# Designing a minibinder against the leucine-responsive regulatory protein

A tyrosine on a target loop marks one end of this site, and several binder side chains gather around it. The target is the leucine-responsive regulatory protein, a transcriptional regulator of the Lrp/AsnC family.

Target sequence: MSDAKMSMDRKDREIIRELQADGRMSNQELAAKVNLSPSPCLRRLRNLENEGIIKGYGVEVDAQAYGLPITVFARVELDKHSADVVSNFEQHIEFAEQVLECYVMTGVSDYLLKIVVADLHAYEVFVRKVLHPIGSIASIDTSFAYGTVKKTGIFPRI

Starting 66-residue minibinder: MTREEMILSLLEQAKPLAPGMRAYFAEEKEKTGVEWTVVLSVIPNPALLPDGDGLDIRVTIKKQPQ

Backbone model:
């Protein structure tokens, strides 16, 4: 069995970066941009997909235009850190649509949540109806993003 | 919306947020005996806006020990 843990080359990274910038690019356009013929370009792309390096394709949307202009960052501490308490919290977060991202954190807080809402009343409702009822939360420390300096889905060159 | 406009909007929206949450947690104290505190912090932070008029707005919700 080959130990073919991803030995990604420069061309593979160029393909990835182009698709991160425009995921609807045709194979012909992609091949031209990365200086490959269409056939080898497609083969590399399929390998990246089949190996799970490319996890999927999505669309980037202006959250304000969508009706969710408020981005909230909440730091959450739990009462206890037993496996059942942690599992229950994480399961509830998994189904909470308002939560775009949730990270288990080193440091003082247990979790960092990225939440989008239409306004702060909606955030209050979210806390009351979704977070508090989980039953395991000891504290929530909330900060609001009031501007976006940079938000990119394109990986740096390496 | 400019950063200044967003900060002012967040401040106006945050003012009723804390009393609303306190009312909710007062009802929860009646039901469960567990007290929560809700703190709205609005602190000058000149670094948050170019003109030095930035505000750091935070809402902290914390379960109190029995």
């Amino acid at each position: 069995m080959s130990d073919a843990k991803m030995s990604m080359d420069r061309k593979d990274r160029e393909i990835i970066r182009e698709l991160q910038a425009d995921g609807r690019m045709s194979n012909q356009e992609l091949a031209a941009k990365v200086n490959l013929s269409p056939s080898p370009c497609l083969r590399r792309l399929r390998n990246l997909e089949n190996e799970g390096i490319i996890k999927g394709y999505g669309v980037e949307v202006d959250a304000q235009a969508y009706g969710l202009p408020i981005t909230v960052f909440a730091r959450v501490e739990l009462d206890k850190h037993s496996a059942d308490v942690v599992s229950n919290f994480e399961q509830h977060i998994e189904f909470a649509e308002q939560v775009l991202e949730c990270y288990v954190m080193t440091g003082v807080s247990d979790y960092l949540l990225k939440i989008v809402v239409a306004d702060l009343h909606a955030y209050e409702v979210f806390v009351r109806k979704v977070l508090h009822p989980i039953g395991s939360i000891a504290s929530i420390d909330t900060s609001f993003a009031y501007g976006t300096v940079k938000k990119t889905g394109i990986f740096p060159r390496i | 919306m400019t950063r200044e406009e967003m900060i002012l909007s967040l401040l106006e929206q945050a003012k009723p947020l804390a009393p609303g949450m306190r009312a909710y947690f007062a009802e929860e104290k009646e039901k469960t005996g567990v007290e929560w505190t809700v703190v709205l912090s609005v602190i000058p932070n000149p670094a948050l806006l170019p003109d030095g008029d930035g505000l750091d707005i935070r809402v902290t919700i914390k379960k109190q020990p029995q």

That tyrosine is target Y146. The binder's second strand pairs with target A138 to T142, while its first helix runs from Y146 past target F144 and along the helical stretch from L120 to H132. Every structure and binding outcome here comes from computation, and none from experiment.

Each round applies one or two binder replacements to the running best, initially the starting design.

## The pocket around target F144 and Y146

Q: Binder L48 rests on target Y146 and hydrogen-bonds to it through the backbone, while I61 pairs with target I140. What does L48F/I61S do?

A: Predicted binding is much weaker. Both new residues keep those contacts, but binder M21 leaves target Y123. Serine may remove useful nonpolar bulk, though its effect cannot be separated from that of F48.

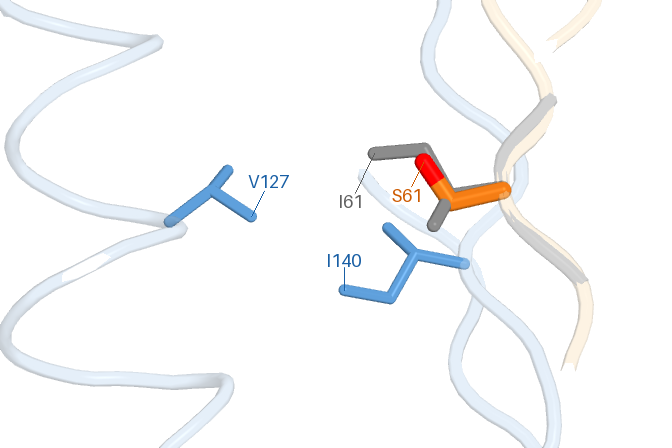
I61S near target V127 and I140, with the old side chain gray, the new one orange and target residues blue. In every panel, a dashed line is a polar contact in that particular model; the text follows the consensus of the predictions, so the two can differ.

Q: Binder L10 sits among target I70, L120 and F144, and binder I57 also meets F144. How does L10F/I57M fare?

A: Predicted affinity is far lower. M57 stays on F144 and F10 additionally reaches target Y146, but binder R3 and M6 lose their contact with that tyrosine. The new ring may crowd the pocket.

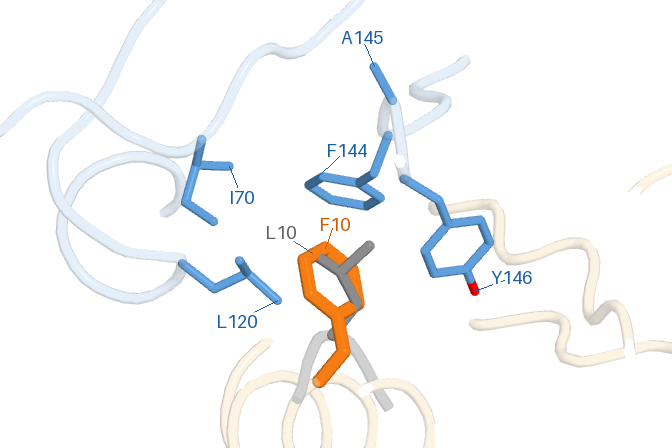
L10F among target I70, L120, F144, A145 and Y146.

Q: What if the same leucine, against target I70, L120 and F144, changes alone through L10Y?

A: The design is predicted to bind more weakly. Y10 adds contact with target Y146 and a hydrogen bond to the backbone of target A145, yet binder R3 and M6 again leave Y146. The ring seems to disturb more than it contributes.

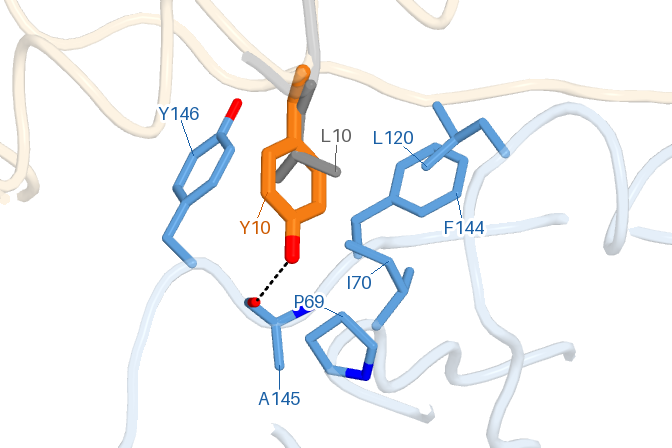
L10Y with target P69, I70, L120, F144, A145 and Y146.

## The helical face and the neighboring strand

Q: Binder Q13 lies against target D119 and L120 and hydrogen-bonds to the L120 backbone. What follows from Q13M?

A: Much weaker predicted binding. Methionine touches both residues but cannot donate that hydrogen bond, which suggests the glutamine amide is an important anchor.

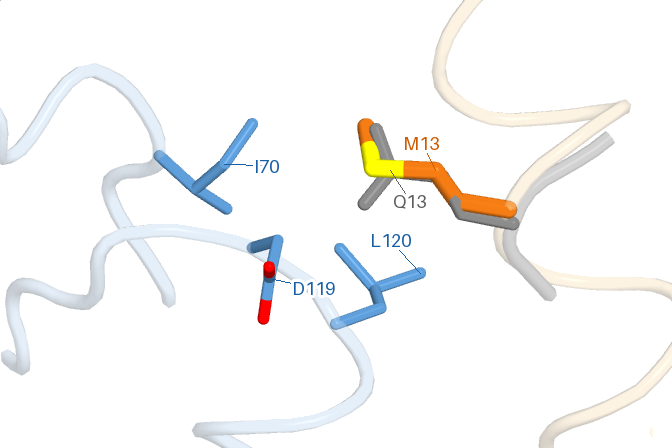
Q13M beside target I70, D119 and L120.

Q: Further along the binder helix, M21 contacts target Y123, E124 and V127, and F25 contacts target H132. What happens with M21H/F25Y?

A: Predicted affinity falls sharply. H21 retains only E124, and Y25 merely grazes V127 and H132. These more polar side chains probably cover the surface less well.

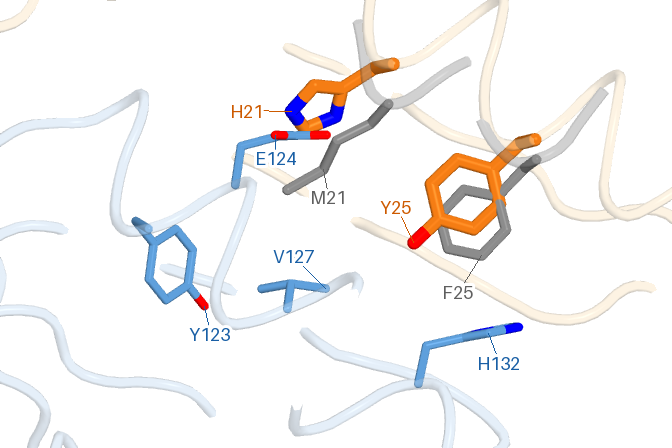
M21H/F25Y facing target Y123, E124, V127 and H132.

Q: Binder A14, on the helix, brushes target L120, and K62, on the strand, rests on target S139. Does A14Q/K62R matter?

A: Predicted binding is about the same, so the pair is not kept. Q14 remains marginal, and R62 adds a salt bridge to target E77. That gain may be offset as binder L10 leaves target F144 and binder L17 leaves L120.

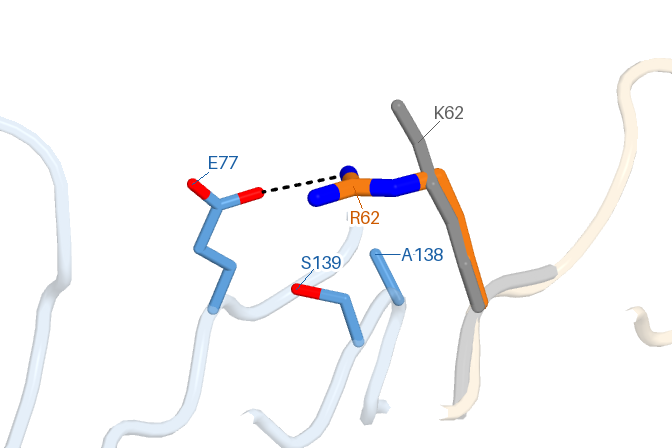
K62R with target E77, A138 and S139.

## Target F144 and the paired strands

Q: Binder L10 touches target I70 and L120 and shares target F144 with binder I57. What comes of L10T/I57L?

A: Binding is predicted to be far weaker. L57 holds F144, but T10 touches only target L120 and Y146. Threonine may be too small and polar for this pocket.

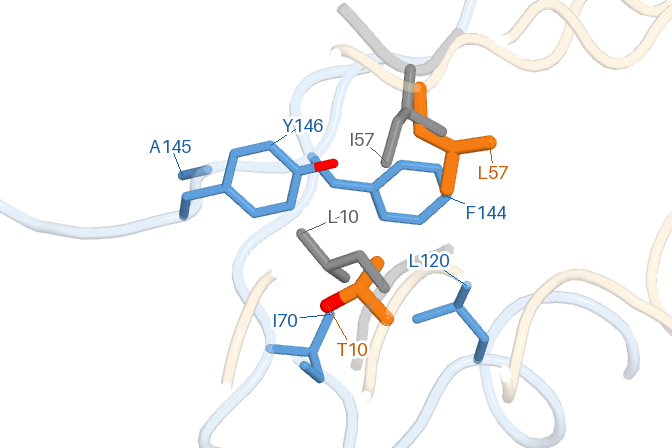
L10T/I57L near target I70, L120, F144, A145 and Y146.

Q: Binder V59 pairs with target T142 and leans on target F144, while binder A14 skims target L120. What is the effect of A14Y/V59A?

A: It lowers predicted affinity greatly. Y14 settles against L120 and A59 keeps the backbone pairing, but neither A59 nor binder L10 reaches F144. Uncovering that ring is a plausible cause.

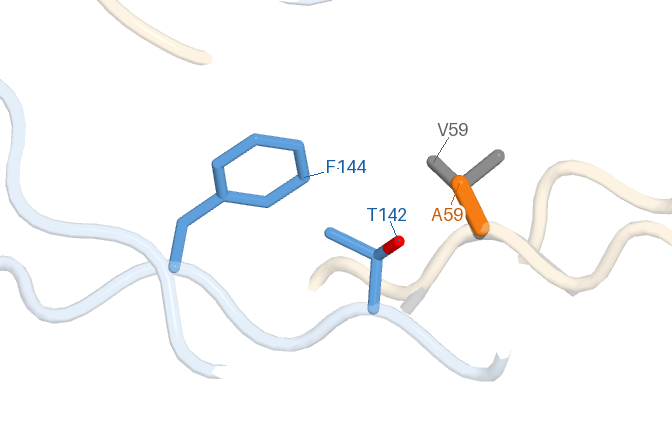
V59A beside target T142 and F144.

Q: On the binder, helix residue I7 touches target Y146, and strand residue T60 hydrogen-bonds to target D141. How does I7M/T60I compare?

A: Predicted binding is stronger, and this becomes the running best. M7 stays on Y146, whose hydrogen bond with the binder backbone shifts from L48 to L55. I60 gives up the D141 bond and hardly meets the target, so the contacts do not readily explain the gain.

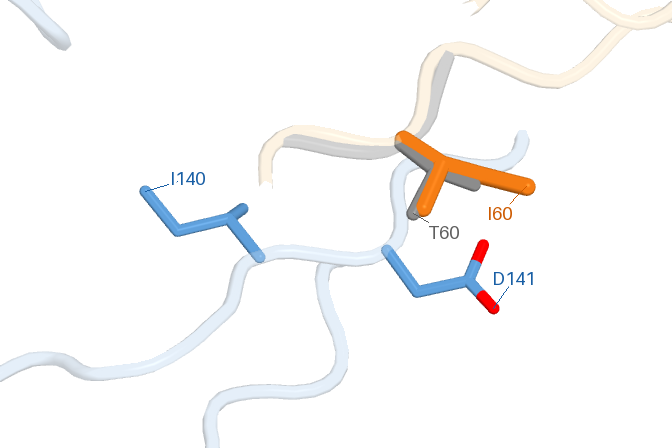
T60I next to target I140 and D141.

## Along the binder helix

Q: Binder Y24 lies on target R128 and H132 and hydrogen-bonds to the R128 backbone, while the backbone of binder L55 bonds to target Y146. What does Y24E/L55Y bring?

A: A large drop in predicted affinity. E24 keeps only its packing against R128, and Y55 makes no lasting target contact. A negative charge near the arginine apparently cannot make up for these losses.

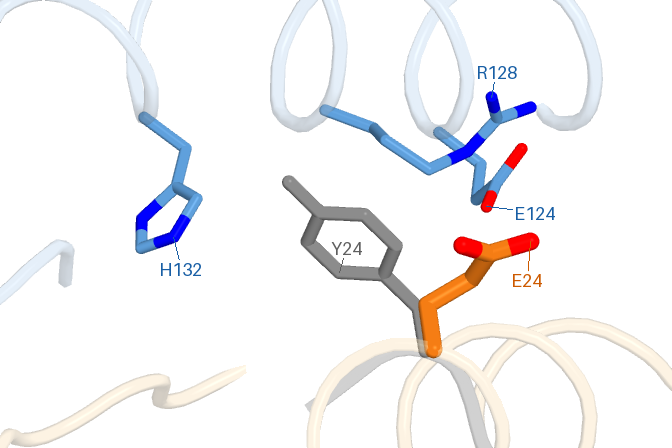
Y24E with target E124, R128 and H132.

Q: In the running best, binder L10 contacts target I70, L120, F144 and Y146. What about L10I?

A: Predicted affinity is higher, and I10 is carried forward. It touches only F144 and Y146, so the benefit may lie in how its branched shape fits against the two rings.

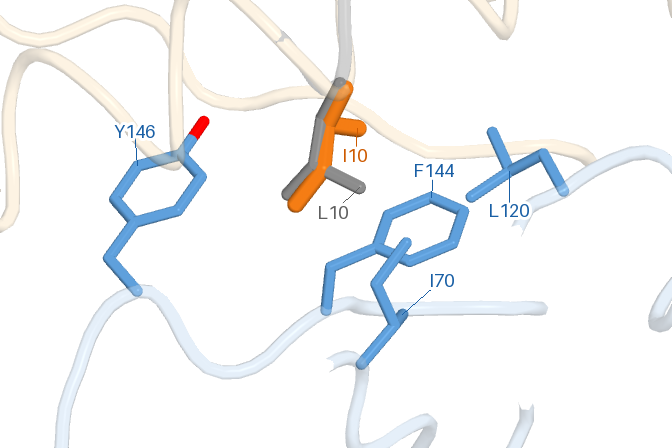
L10I among target I70, L120, F144 and Y146.

Q: Binder E4 has no regular partner on the target, and M21 now touches target E124 and V127. Where does E4K/M21L lead?

A: To stronger predicted binding, so both replacements join the running best. K4 stays free and L21 keeps the same partners, while binder Q13, Y24 and I61 add contacts with target D119, R128 and I140, respectively. Leucine may seat the helix better, though the charge reversal could also contribute.

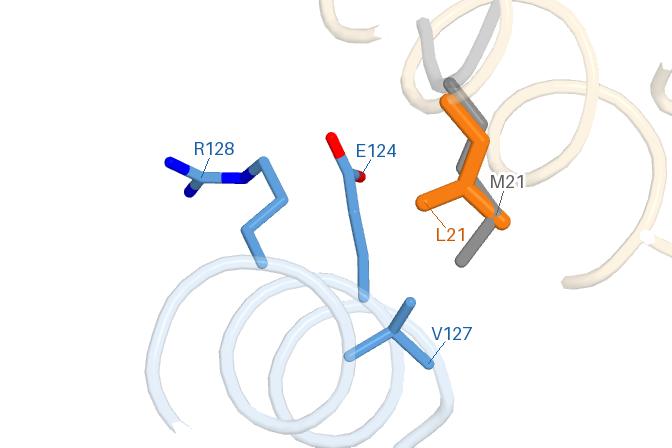
M21L facing target E124, V127 and R128.

Q: Binder I10 rests on target F144 and Y146, and I60 only grazes target I140 and D141. How does I10F/I60V turn out?

A: Predicted binding weakens greatly. V60 remains peripheral, while F10 adds target I70 and A145. Those contacts do not explain the loss, but crowding would fit the earlier aromatic replacements here.

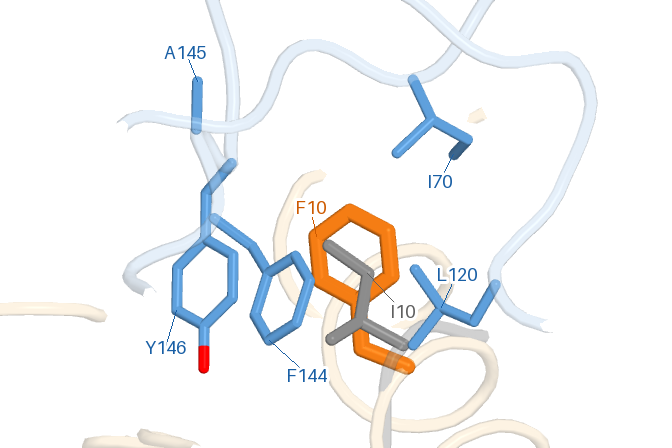
I10F with target I70, L120, F144, A145 and Y146.

Q: Binder M6 touches target Y146, and I61 lies against target V127 and I140. What results from M6Y/I61M?

A: Predicted affinity is essentially unchanged, and the running best stands. Y6 adds target I70 and a hydrogen bond to the target P69 backbone, while M61 keeps the isoleucine's contacts. Losses elsewhere, including binder E28's bond to target H132, may cancel the gains.

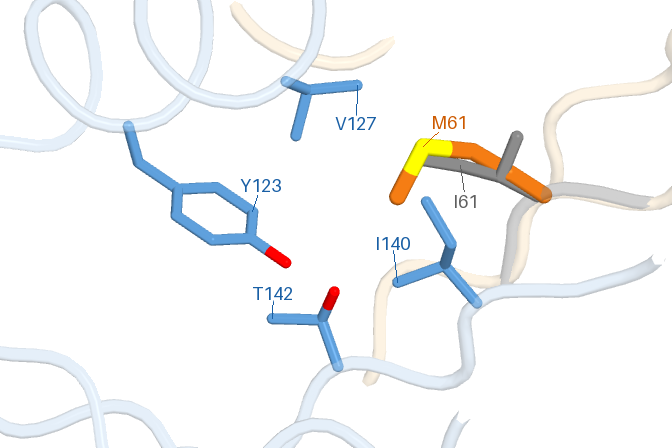
I61M near target Y123, V127, I140 and T142.

Q: Just before the helix, binder M1 makes glancing contact with target Q64. What does M1L change?

A: Predicted binding stays level, and M1 is retained. Leucine is just as loosely engaged, probably because this position lies at the rim of the site.

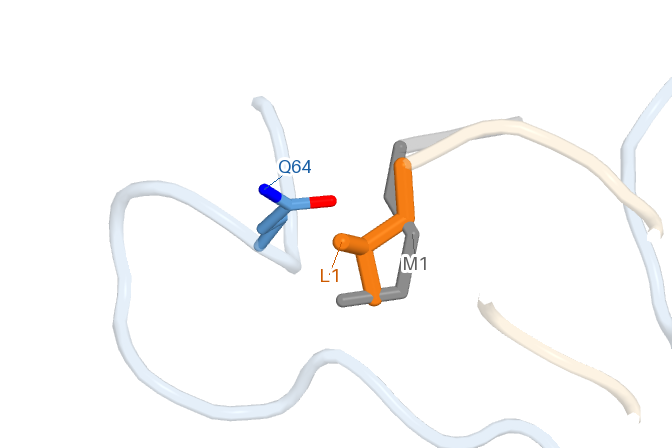
M1L beside target Q64.

## The acidic patches at target E124 and D79

Q: Binder L17 touches target L120 and E124, while K63 forms a salt bridge with target D79 and both packs and pairs with target A138. What happens with L17K/K63G?

A: Affinity is predicted to be much lower. K17 gains a salt bridge to E124 and a hydrogen bond to target H121, but G63 keeps only the backbone pairing. Losing the D79 bridge, along with nearby packing on target V127 and I140, probably outweighs the new bonds.

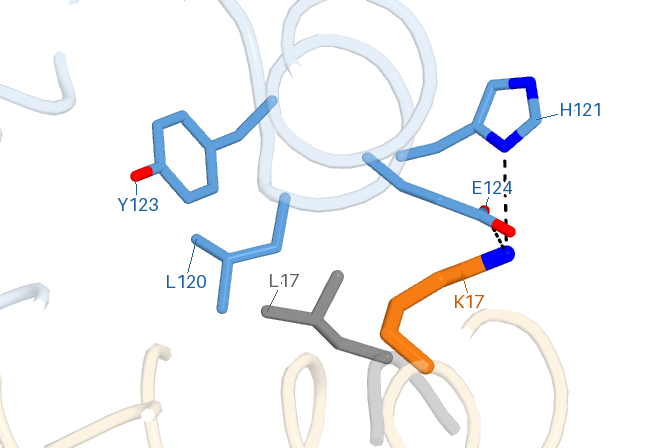
L17K with target L120, H121, Y123 and E124.

Q: Binder L21 covers target E124 and V127, and loop residue L48 leans on target Y146. How does L21K/L48W do?

A: The pair makes predicted binding far weaker. K21 has no sustained target contact, and W48 scarcely reaches Y146. A charge likely suits nonpolar V127 poorly, although the bulky tryptophan may share the blame.

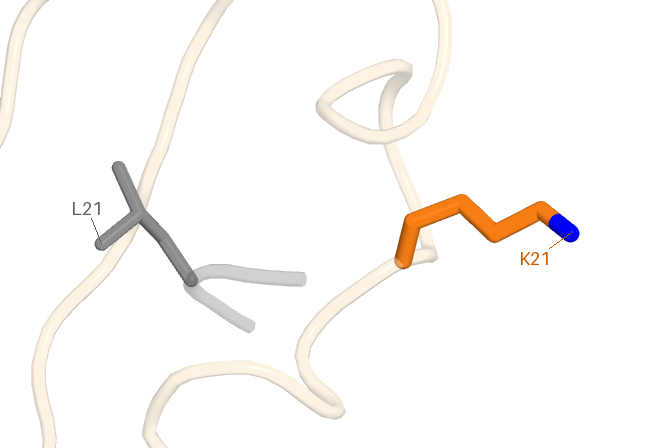
L21K, with the old binder superimposed on the new pose.

Q: Binder K63 bridges to target D79 and lies against target A138. What does K63N do by itself?

A: It lowers predicted affinity. N63 keeps the A138 contacts but offers D79 only a neutral hydrogen bond, suggesting that the positive charge matters.

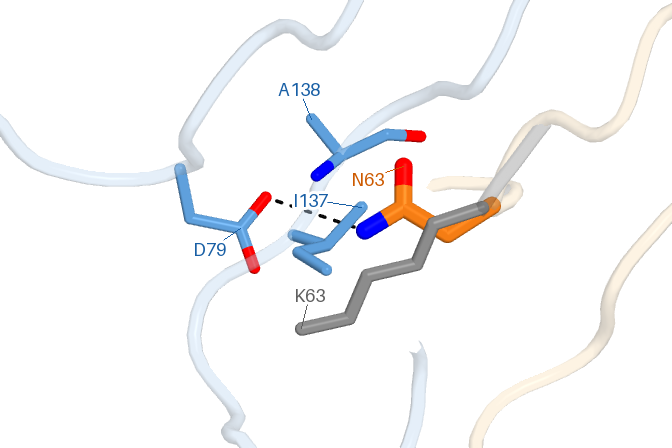
K63N near target D79, I137 and A138.

Q: Binder D56 brushes target Y146, and further along the strand K63 engages target D79 and A138. What is the outcome of D56F/K63I?

A: Predicted binding is much weaker. F56 finds no stable partner, and I63 holds A138 but loses D79. The missing salt bridge is again a likely factor, though F56 may contribute.

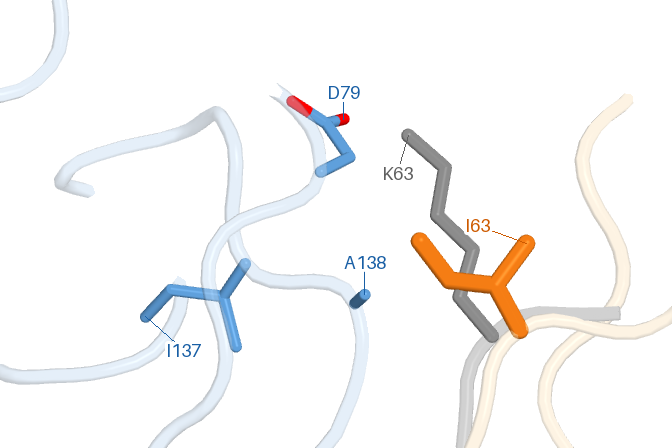
K63I with target D79, I137 and A138.

## The whole interface

The best design carries E4K/I7M/L10I/M21L/T60I. Its predicted binding is far stronger than that of the start, and its interface is modelled with confidence.

Final sequence: MTRKEMMLSILEQAKPLAPGLRAYFAEEKEKTGVEWTVVLSVIPNPALLPDGDGLDIRVIIKKQPQ

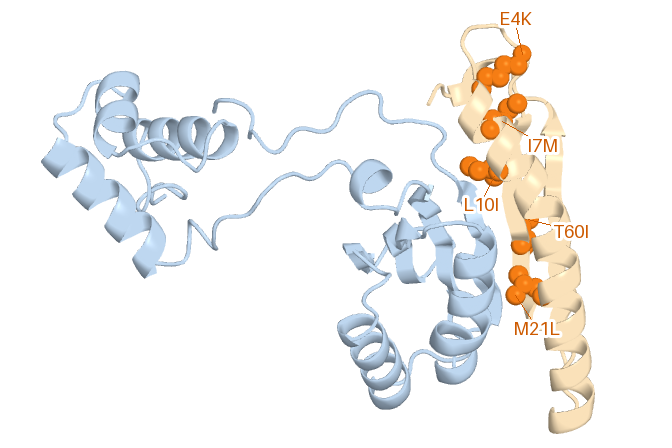
The final complex, with the target pale blue, the binder pale orange and side chains that differ from the start as orange spheres.

On the binder helix, the predictions favor a medium-sized aliphatic residue at position 10 against target F144 and Y146, with isoleucine the best of those tried. They also favor glutamine at 13 for its bond to the target L120 backbone. The binder strand should pair with target A138, I140 and T142 and present lysine at 63 to target D79. Single replacements support all three side-chain choices.

Paired replacements give less certain support to binder L21 and I61 over target V127, Y24 across target R128 and H132, and V59 on target F144. Binder M7, I60 and K4 belong to favorable pairs, but their separate contributions are unknown.

The predictions argue against aromatic rings at binder position 10 and against giving up the amide at 13 or the charge at 63. More tentatively, they disfavor polar or charged residues at 21 and small side chains at 10, 59 and 61.